The binder, an antibody Fv, covered a surface of thioredoxin from Eubacteriales made up of helices, loops and a little strand, where methionines and other nonpolar side chains lay among lysines and acidic residues.

Target sequence: MIEEIKNSEEFENEIKSNAIVFADFYATWCMPCKMMSGIIDEIAKEHQEVKFIKIDVDQNTELAIKYNVMSIPTMIIFKNGNTSKTFIGVTDKSEIIAEF

Starting Fv: VH: DVQLQESGPSLVKPSQTLSLTCSVTGDSIEYEFWSWIRKFPGNRLEYMGFVDHEGDSEYNPSLKSRISITRDTSKNQYYLDLNSVTTEDTATYYCANSTMRYWGQGTLVTVSA VL: DIVLTQSPATLSVTPGNSVSLSCRASQSVGNVLHWYQQKSHESPRLLIKYASHSISGIPSRFSGSGSGTDFTLSINSVETEDFGMYFCQQGLTFPFTFGGGTKLEIK

A model of the two together, with the target as the first chain:
Amino acid sequence: MIEEIKNSEEFENEIKSNAIVFADFYATWCMPCKMMSGIIDEIAKEHQEVKFIKIDVDQNTELAIKYNVMSIPTMIIFKNGNTSKTFIGVTDKSEIIAEF
Amino acid sequence: DVQLQESGPSLVKPSQTLSLTCSVTGDSIEYEFWSWIRKFPGNRLEYMGFVDHEGDSEYNPSLKSRISITRDTSKNQYYLDLNSVTTEDTATYYCANSTMRYWGQGTLVTVSA
Amino acid sequence: DIVLTQSPATLSVTPGNSVSLSCRASQSVGNVLHWYQQKSHESPRLLIKYASHSISGIPSRFSGSGSGTDFTLSINSVETEDFGMYFCQQGLTFPFTFGGGTKLEIK
Repeated sequence: MIEEIKNSEEFENEIKSNAIVFADFYATWCMPCKMMSGIIDEIAKEHQEVKFIKIDVDQNTELAIKYNVMSIPTMIIFKNGNTSKTFIGVTDKSEIIAEF
Repeated sequence: DVQLQESGPSLVKPSQTLSLTCSVTGDSIEYEFWSWIRKFPGNRLEYMGFVDHEGDSEYNPSLKSRISITRDTSKNQYYLDLNSVTTEDTATYYCANSTMRYWGQGTLVTVSA
Repeated sequence: DIVLTQSPATLSVTPGNSVSLSCRASQSVGNVLHWYQQKSHESPRLLIKYASHSISGIPSRFSGSGSGTDFTLSINSVETEDFGMYFCQQGLTFPFTFGGGTKLEIK
């Protein structure tokens, strides 16, 4: 299950509470984001050691600015509270899994 | 790695339906968008359409009413049907995944009387 | 449909020299512009995604730049294996569209 993040406080709590977090920055109008959401759902079923969250950039502009999200989708892996890897655009499953 | 392979007839007569299969191995087709692309003589590429991860399809308006893209997740295959073909549909047909990083090898289909 | 215009149509180059290929869109595609190489009798090979982002297994001599309507693929120190067709493709607005291609050939 991919948890929708509603504000910066929730985002920071997830980053701090989980060893590995995969964050999907998206918008509801974005076709590439829809393409990526299917891939993310598959990965999440296979990798329960990773916390998957999603952030609507239209509802969370402060977070998008903080993490320099210049295009969507942008996915960021956090490890122990720190940014580990950023992916721009629709990204193949194998590329993402290699970074866990 | 995902591997894709097109299969189907290499010769189709005008007014008939062109039917192609893309067989996918190495991963399930359930979660991605799956595309058909064709390349005409003269190196022009045309994106034909896709079937999405819910089984719904979207088609290039240039092919509207003639095209159908469907999938069968139990066989890990997806399909192209192009109705009422003419010689202008002669092309190499490719299947590809949602990022278009993985492509089949392509199959040349000639439409000729 | 968004029209992608590639120039030049043919580019002749001596191996070892560097080249730039242009792709211009009829309206903004943001950064959702991808580059492909296609050699004779092969499938297209994705070189660059999202204007400038690298693909694993693609030589570093390939790079991309641009946003909005103007995009460039650069090949630093062209090798003999690089000759073939190059296509840009926009993935922002359906239907997705390809440019007409640039043929890179030996001078």

All structures and binding effects described here were computed, and none was measured. Numbering runs sequentially along each chain, following no antibody scheme. Binder residues carry the prefix VH or VL, and unprefixed residues are the target's.

At the outset, CDR-H1 and CDR-H2 lay along the helical stretch from M31 to K45, CDR-H3 met the loop from V90 to D92, and VL reached M35, S71, I88 to V90, and E95. Each step was compared with the baseline, the best design up to that point.

## Step 1: VH D27→M, VH T99→R

The target was predicted to be held far more weakly should these two replacements be adopted. VH D27 had formed a salt bridge with K93, while VH T99 had rested against V90, T91 and D92 and hydrogen-bonded to D92. The variant could not be placed reliably, and neither replacement could be blamed alone.

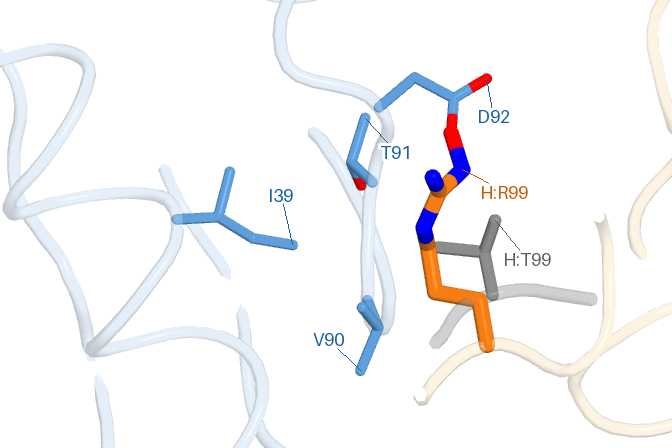
VH T99→R near I39, V90, T91 and D92, with the old side chain gray, the new one orange and target residues blue. The close-ups each come from a single predicted structure, whose polar contacts are dashed; the discussion ignores those that don't recur across predictions.

## Step 2: VH H53→Y, VH T99→A, VL F96→P

This variant's affinity was estimated to be lower than the baseline's. VH Y53 kept the histidine's contacts with K34 and G38 and added hydrogen bonds to S37 and the K34 backbone. However, VH A99 had no hydroxyl to offer D92, and VL P96 gave up M35. Those losses probably outweighed the gains.

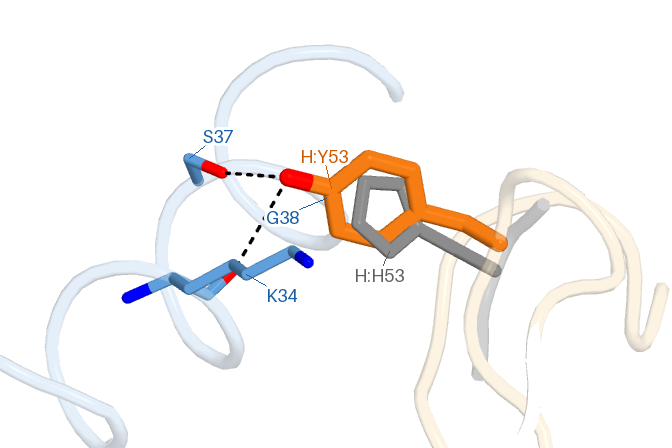
VH H53→Y beside K34, S37 and G38.

## Step 3: VH F33→Q

VH F33→Q appeared to impair modelled binding severely. The CDR-H1 ring had lain against M31, K34 and M35, and with glutamine no dependable binding arrangement emerged. A flexible polar amide may have been a poor partner for the methionines.

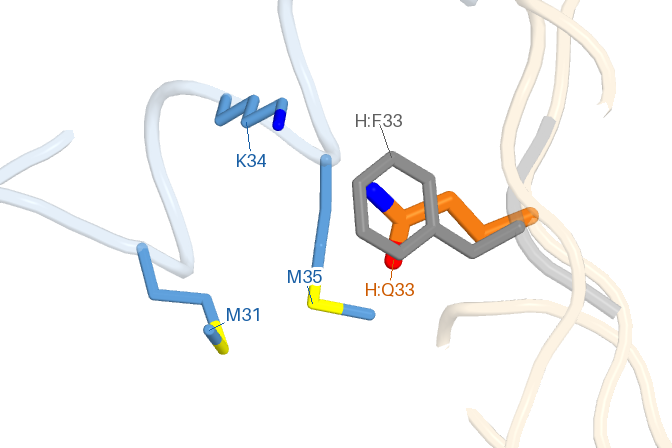
VH F33→Q with M31, K34 and M35.

## Step 4: VH Y31→R

The prediction classed VH Y31→R as strongly affinity-reducing. This CDR-H1 tyrosine had leaned on E42 and K45 and hydrogen-bonded to the lysine. The variant's placement was uncertain, but losing the ring and bringing a positive charge toward K45 were plausible costs.

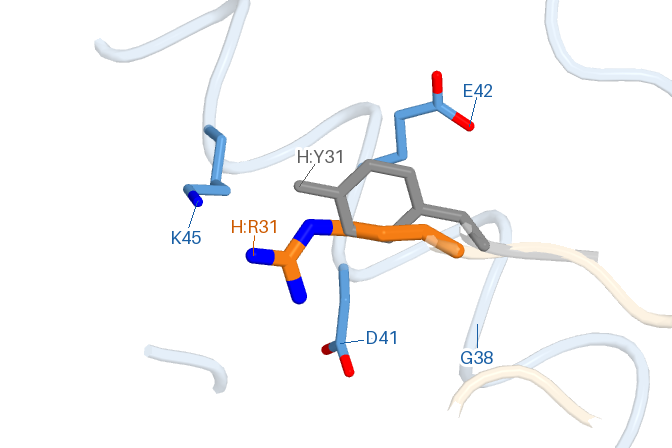
VH Y31→R near G38, D41, E42 and K45.

## Step 5: VH R101→Y

With VH R101→Y in place, predicted binding fell. The CDR-H3 arginine had formed salt bridges with D92 and E95, whereas the neutral tyrosine only grazed D92. A new contact between VL F96 and M31 apparently did not compensate.

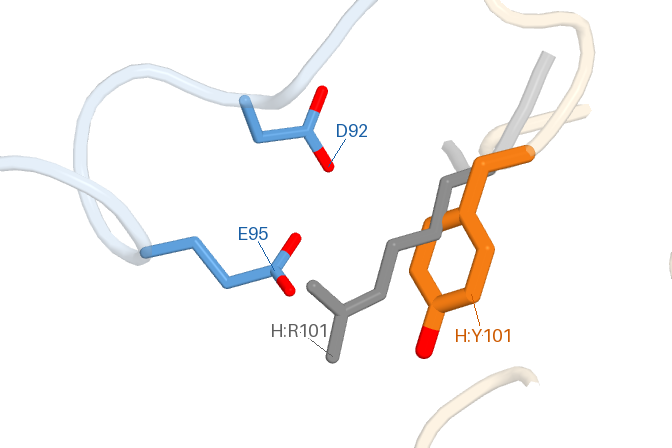
VH R101→Y beside D92 and E95.

## Step 6: VH Y31→T

Were VH Y31→T adopted, a far weaker hold on the target was expected. As with arginine, the complex could not be modelled with confidence. Since threonine kept a hydroxyl and added no charge, both results pointed to the value of a broad ring against E42 and K45.

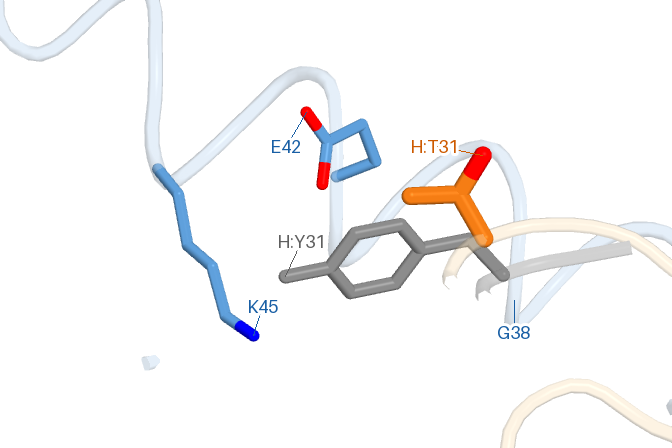
VH Y31→T with G38, E42 and K45.

## Step 7: VH Y31→W, VL Y50→M

The affinity of this double variant was estimated to be far higher than the baseline's. VH W31 retained E42 and K45 and reached D41, suggesting that the larger ring covered the helix better, even without the hydrogen bond to K45. In CDR-L2, VL M50 still lay on I88 and G89. It lost the tyrosine's hydrogen bond to the V90 backbone, but framework residue VL K49 supplied one instead. Their separate contributions were unresolved, and both replacements entered the baseline.

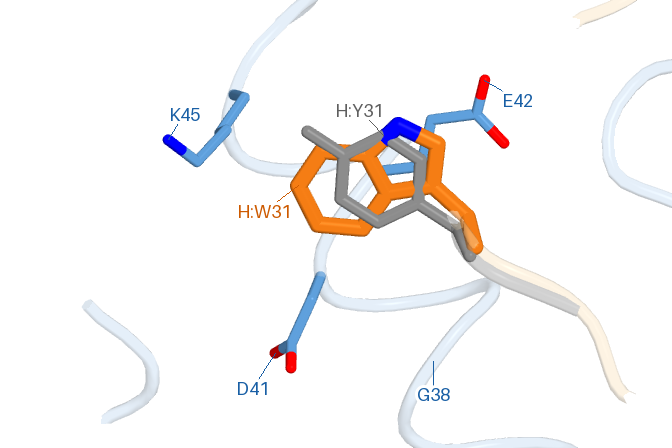
VH Y31→W alongside G38, D41, E42 and K45.

## Step 8: VH F33→T, VH S57→T, VL V29→I

Together these replacements appeared to improve computed binding, and all were carried forward. VH T33 kept the phenylalanine's contact with M35 but left K34, which gained salt bridges to VH E54 and VH D56. VH F50 also reached M35, while VH R101 lost its bridge to E95. Compact threonine may have opened access to the lysine in a way that the longer glutamine did not. VH 57 and VL 29 made no lasting target contact before or after, though indirect effects remained possible.

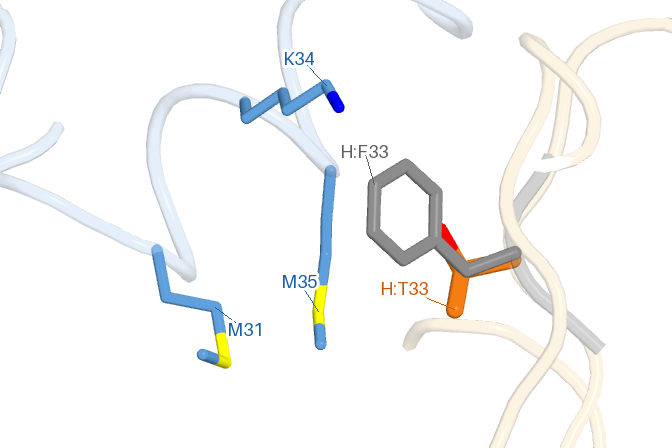
VH F33→T near M31, K34 and M35.

## Step 9: VH E54→D

VH E54→D was classed as roughly affinity-neutral in the prediction, and the baseline stood. The shorter acid preserved the salt bridge from CDR-H2 to K34, so charge seemed to matter more than reach.

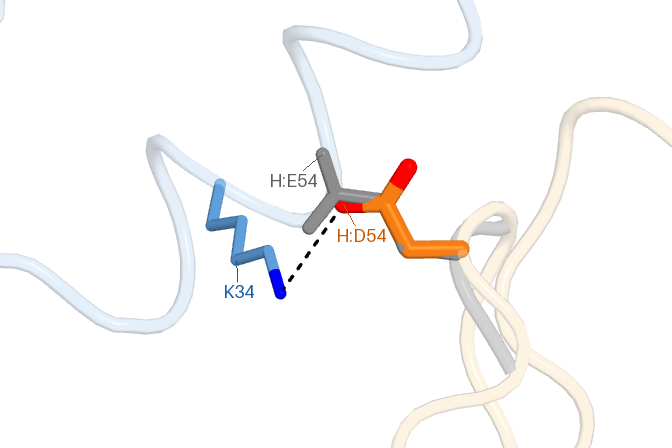
VH E54→D beside K34.

## Step 10: VH E54→D, VL N31→M, VL L92→P

With these three in place, modelled binding dropped. VH D54 again paired with K34 and had been neutral alone, which implicated VL. In CDR-L1, VL M31 exchanged a hydrogen bond to S71 for simple packing. VL 92 had no persistent target contact in either form, but proline might have constrained CDR-L3.

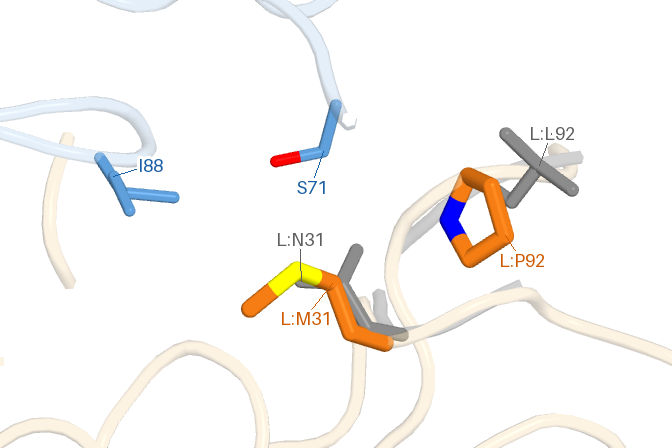
VL N31→M and VL L92→P, shown with S71 and I88.

## Step 11: VH T33→F, VH T99→R, VL F96→V

Adopting this set was predicted to loosen the hold on the target. VH F33 again spanned M31, K34 and M35, but VH R99 abandoned the V90 to D92 loop for M35, and VL V96 kept M31 while losing M35. The binder shifted, with VH H53 gaining a hydrogen bond to D41 and VH W31 losing its backbone bond to I39. The bridge from VH D27 to K93 also broke. Arginine may have been too long for the threonine's place, though it was never tested alone.

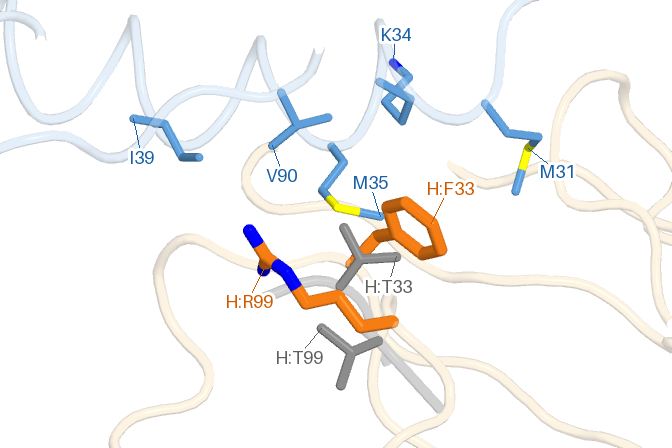
VH T99→R and VH T33→F with M31, K34, M35, I39 and V90, the old binder overlaid on the new pose.

## Step 12: VH D52→Q, VH E58→I, VL F94→W

Estimated affinity for this variant lay far below the baseline's. VH D52 had been salt-bridged to K34, and both VH E58 and VL F94 had touched M31. No trustworthy arrangement was found for the variant, so a lost charge pair and crowding around M31 remained only possible explanations.

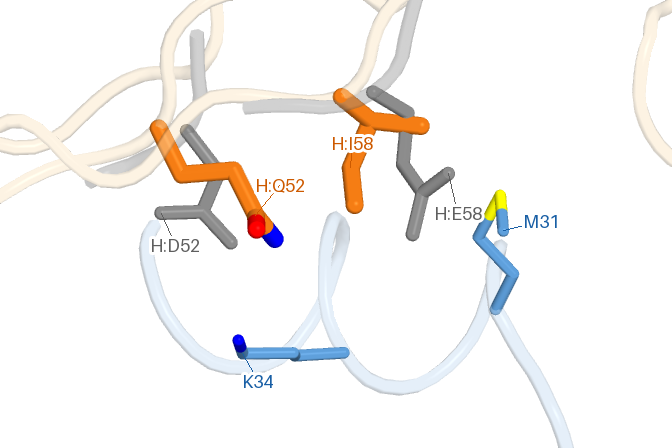
VH D52→Q and VH E58→I near M31 and K34, the variant overlaid on the earlier design's pose.

## Step 13: VH S98→T

VH S98→T appeared to strengthen predicted binding and joined the baseline. The CDR-H3 serine had only brushed I39 and V90, whereas threonine settled against M35 and I39. Its extra methyl group probably filled a small nonpolar gap, and the gain came even though VH R101 lost its salt bridge to D92.

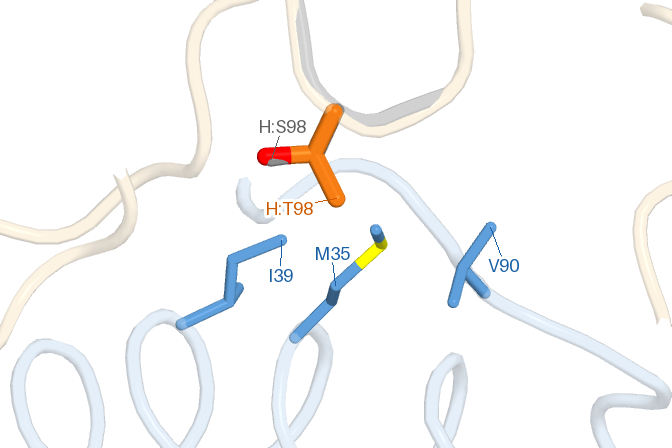
VH S98→T among M35, I39 and V90.

## Step 14: VH R101→L

The computed classification for VH R101→L was strongly affinity-reducing. By then the arginine made only glancing contact with D92 and E95. Leucine pressed against D92, and the hydrogen bonds from VH N97 and VH T99 to that residue both disappeared. A nonpolar neighbor seemed to deprive the carboxylate of its polar partners.

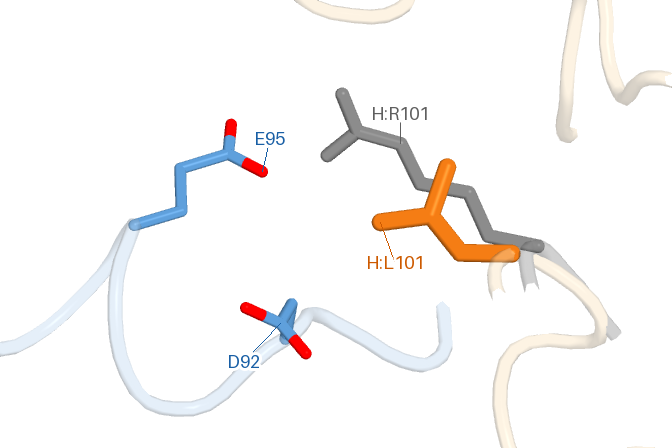
VH R101→L next to D92 and E95.

## Step 15: VH T99→V, VL F94→I

With this pair in place, predicted binding declined. Valine, similar in shape to threonine but lacking its hydroxyl, kept only V90. D92 lost its hydrogen bonds to VH 99 and VH N97, although its bridge to VH R101 returned. VL I94 also lost the phenylalanine's contact with M31, so either replacement could have contributed.

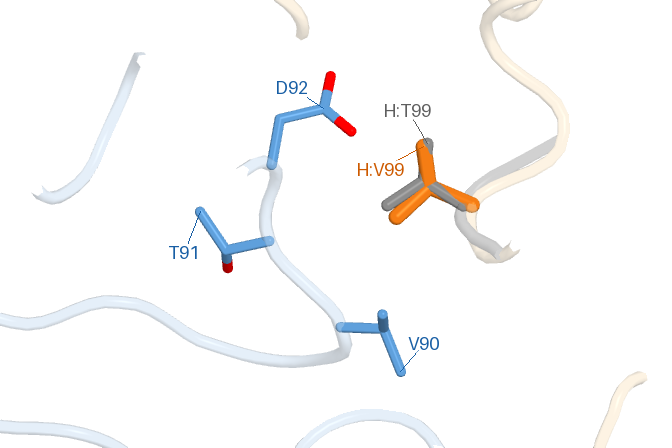
VH T99→V beside V90, T91 and D92.

## Step 16: VH T99→N

The target was expected to be held more weakly were VH T99→N adopted. Asparagine still touched V90 and hydrogen-bonded to D92, but no longer fitted against T91 and D92. VH N97 lost its bond to D92, while VH R101 regained its bridge. A hydrogen-bond donor without threonine's branched shape was apparently not enough.

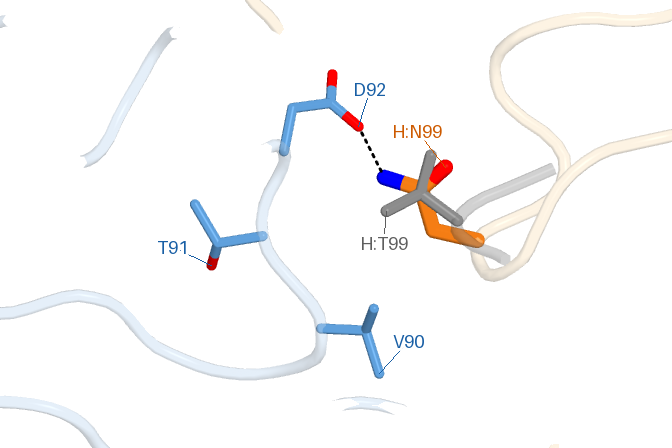
VH T99→N with V90, T91 and D92.

## Step 17: VH D52→P, VH T99→V, VL F96→V

In the models, this combination appeared to impair binding greatly. VH P52 lost the salt bridge to K34, and VH H53 and VH E54 also left the lysine, the latter ending up near the like-charged D41. Proline may have distorted CDR-H2. The losses extended further, however, as VH V99 could not hydrogen-bond to D92 and VL V96 no longer reached M35.

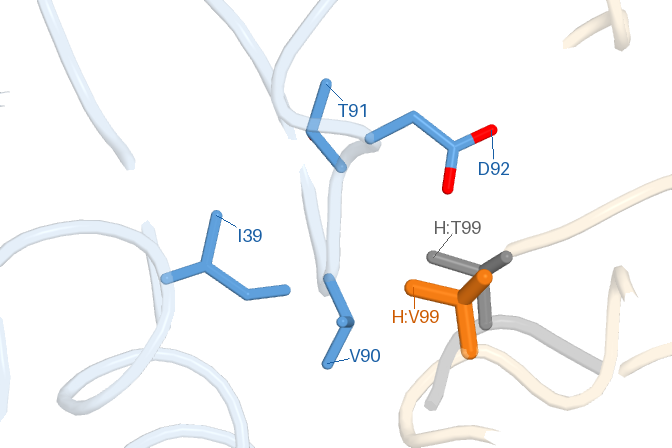
VH T99→V near I39, V90, T91 and D92.

## Step 18: VH Y102→L, VL N31→D

This pair was classed by prediction as about affinity-neutral and was not retained. VL D31 preserved the hydrogen bond to S71. VH L102 gave up the tyrosine's contact with D92, while VH R101 recovered its salt bridge there, so the ring's contribution was perhaps small or offset.

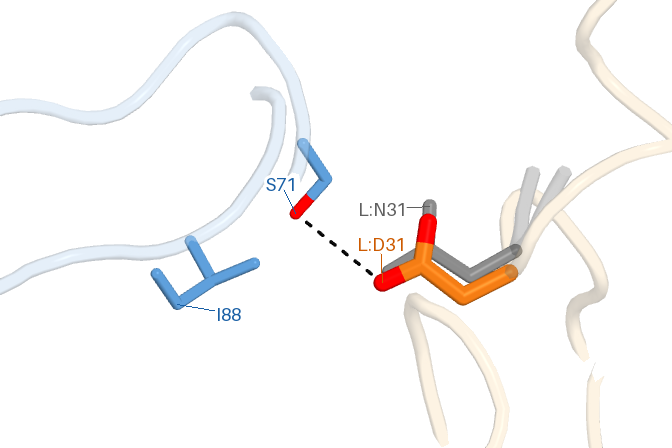
VL N31→D with S71 and I88.

## The resulting design

The best design was the baseline set in step 13, carrying VH Y31→W, VH F33→T, VH S57→T, VH S98→T, VL V29→I and VL Y50→M. It was predicted to bind far better than the starting Fv, and its interface was modelled with confidence.

Final Fv: VH: DVQLQESGPSLVKPSQTLSLTCSVTGDSIEWETWSWIRKFPGNRLEYMGFVDHEGDTEYNPSLKSRISITRDTSKNQYYLDLNSVTTEDTATYYCANTTMRYWGQGTLVTVSA VL: DIVLTQSPATLSVTPGNSVSLSCRASQSIGNVLHWYQQKSHESPRLLIKMASHSISGIPSRFSGSGSGTDFTLSINSVETEDFGMYFCQQGLTFPFTFGGGTKLEIK

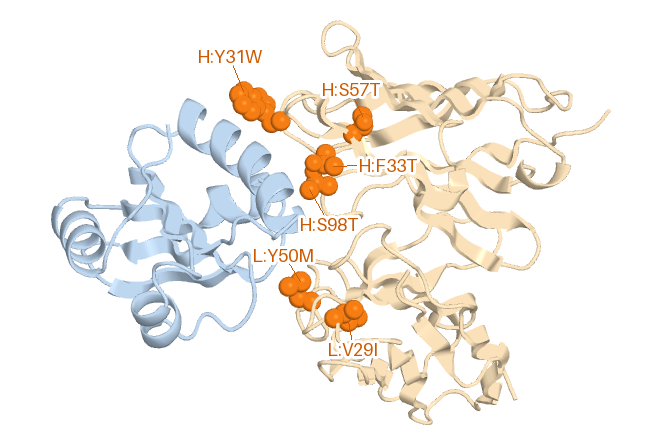
The whole final complex, with the target pale blue, the binder pale orange and side chains that differ from the start as orange spheres.

## What the predictions favored

Along the helical stretch, the predictions favored a large aromatic at VH 31 against D41, E42 and K45, and threonine at VH 98 against M35 and I39. The best design surrounded K34 with acids at VH 52, VH 54 and VH 56, with either acid serving at VH 54. It covered M31 and M35 with VH T33 and phenylalanines at VH 50, VL 94 and VL 96. Support for VH W31, VH T33 and VL M50 came only from combined replacements.

At the V90 to D92 loop, the preference was for closely fitted polar groups: threonine at VH 99 and asparagine at VH 97 hydrogen-bonding to D92, with arginine nearby at VH 101. Either asparagine or aspartate at VL 31 could partner S71.

The predictions argued against removing the ring at VH 31, and against glutamine at VH 33, asparagine at VH 99, and leucine or tyrosine at VH 101. Every combination that replaced VH T99, removed the VH D52 charge, altered the CDR-L3 phenylalanines or introduced proline also lowered predicted binding, although those effects were not isolated.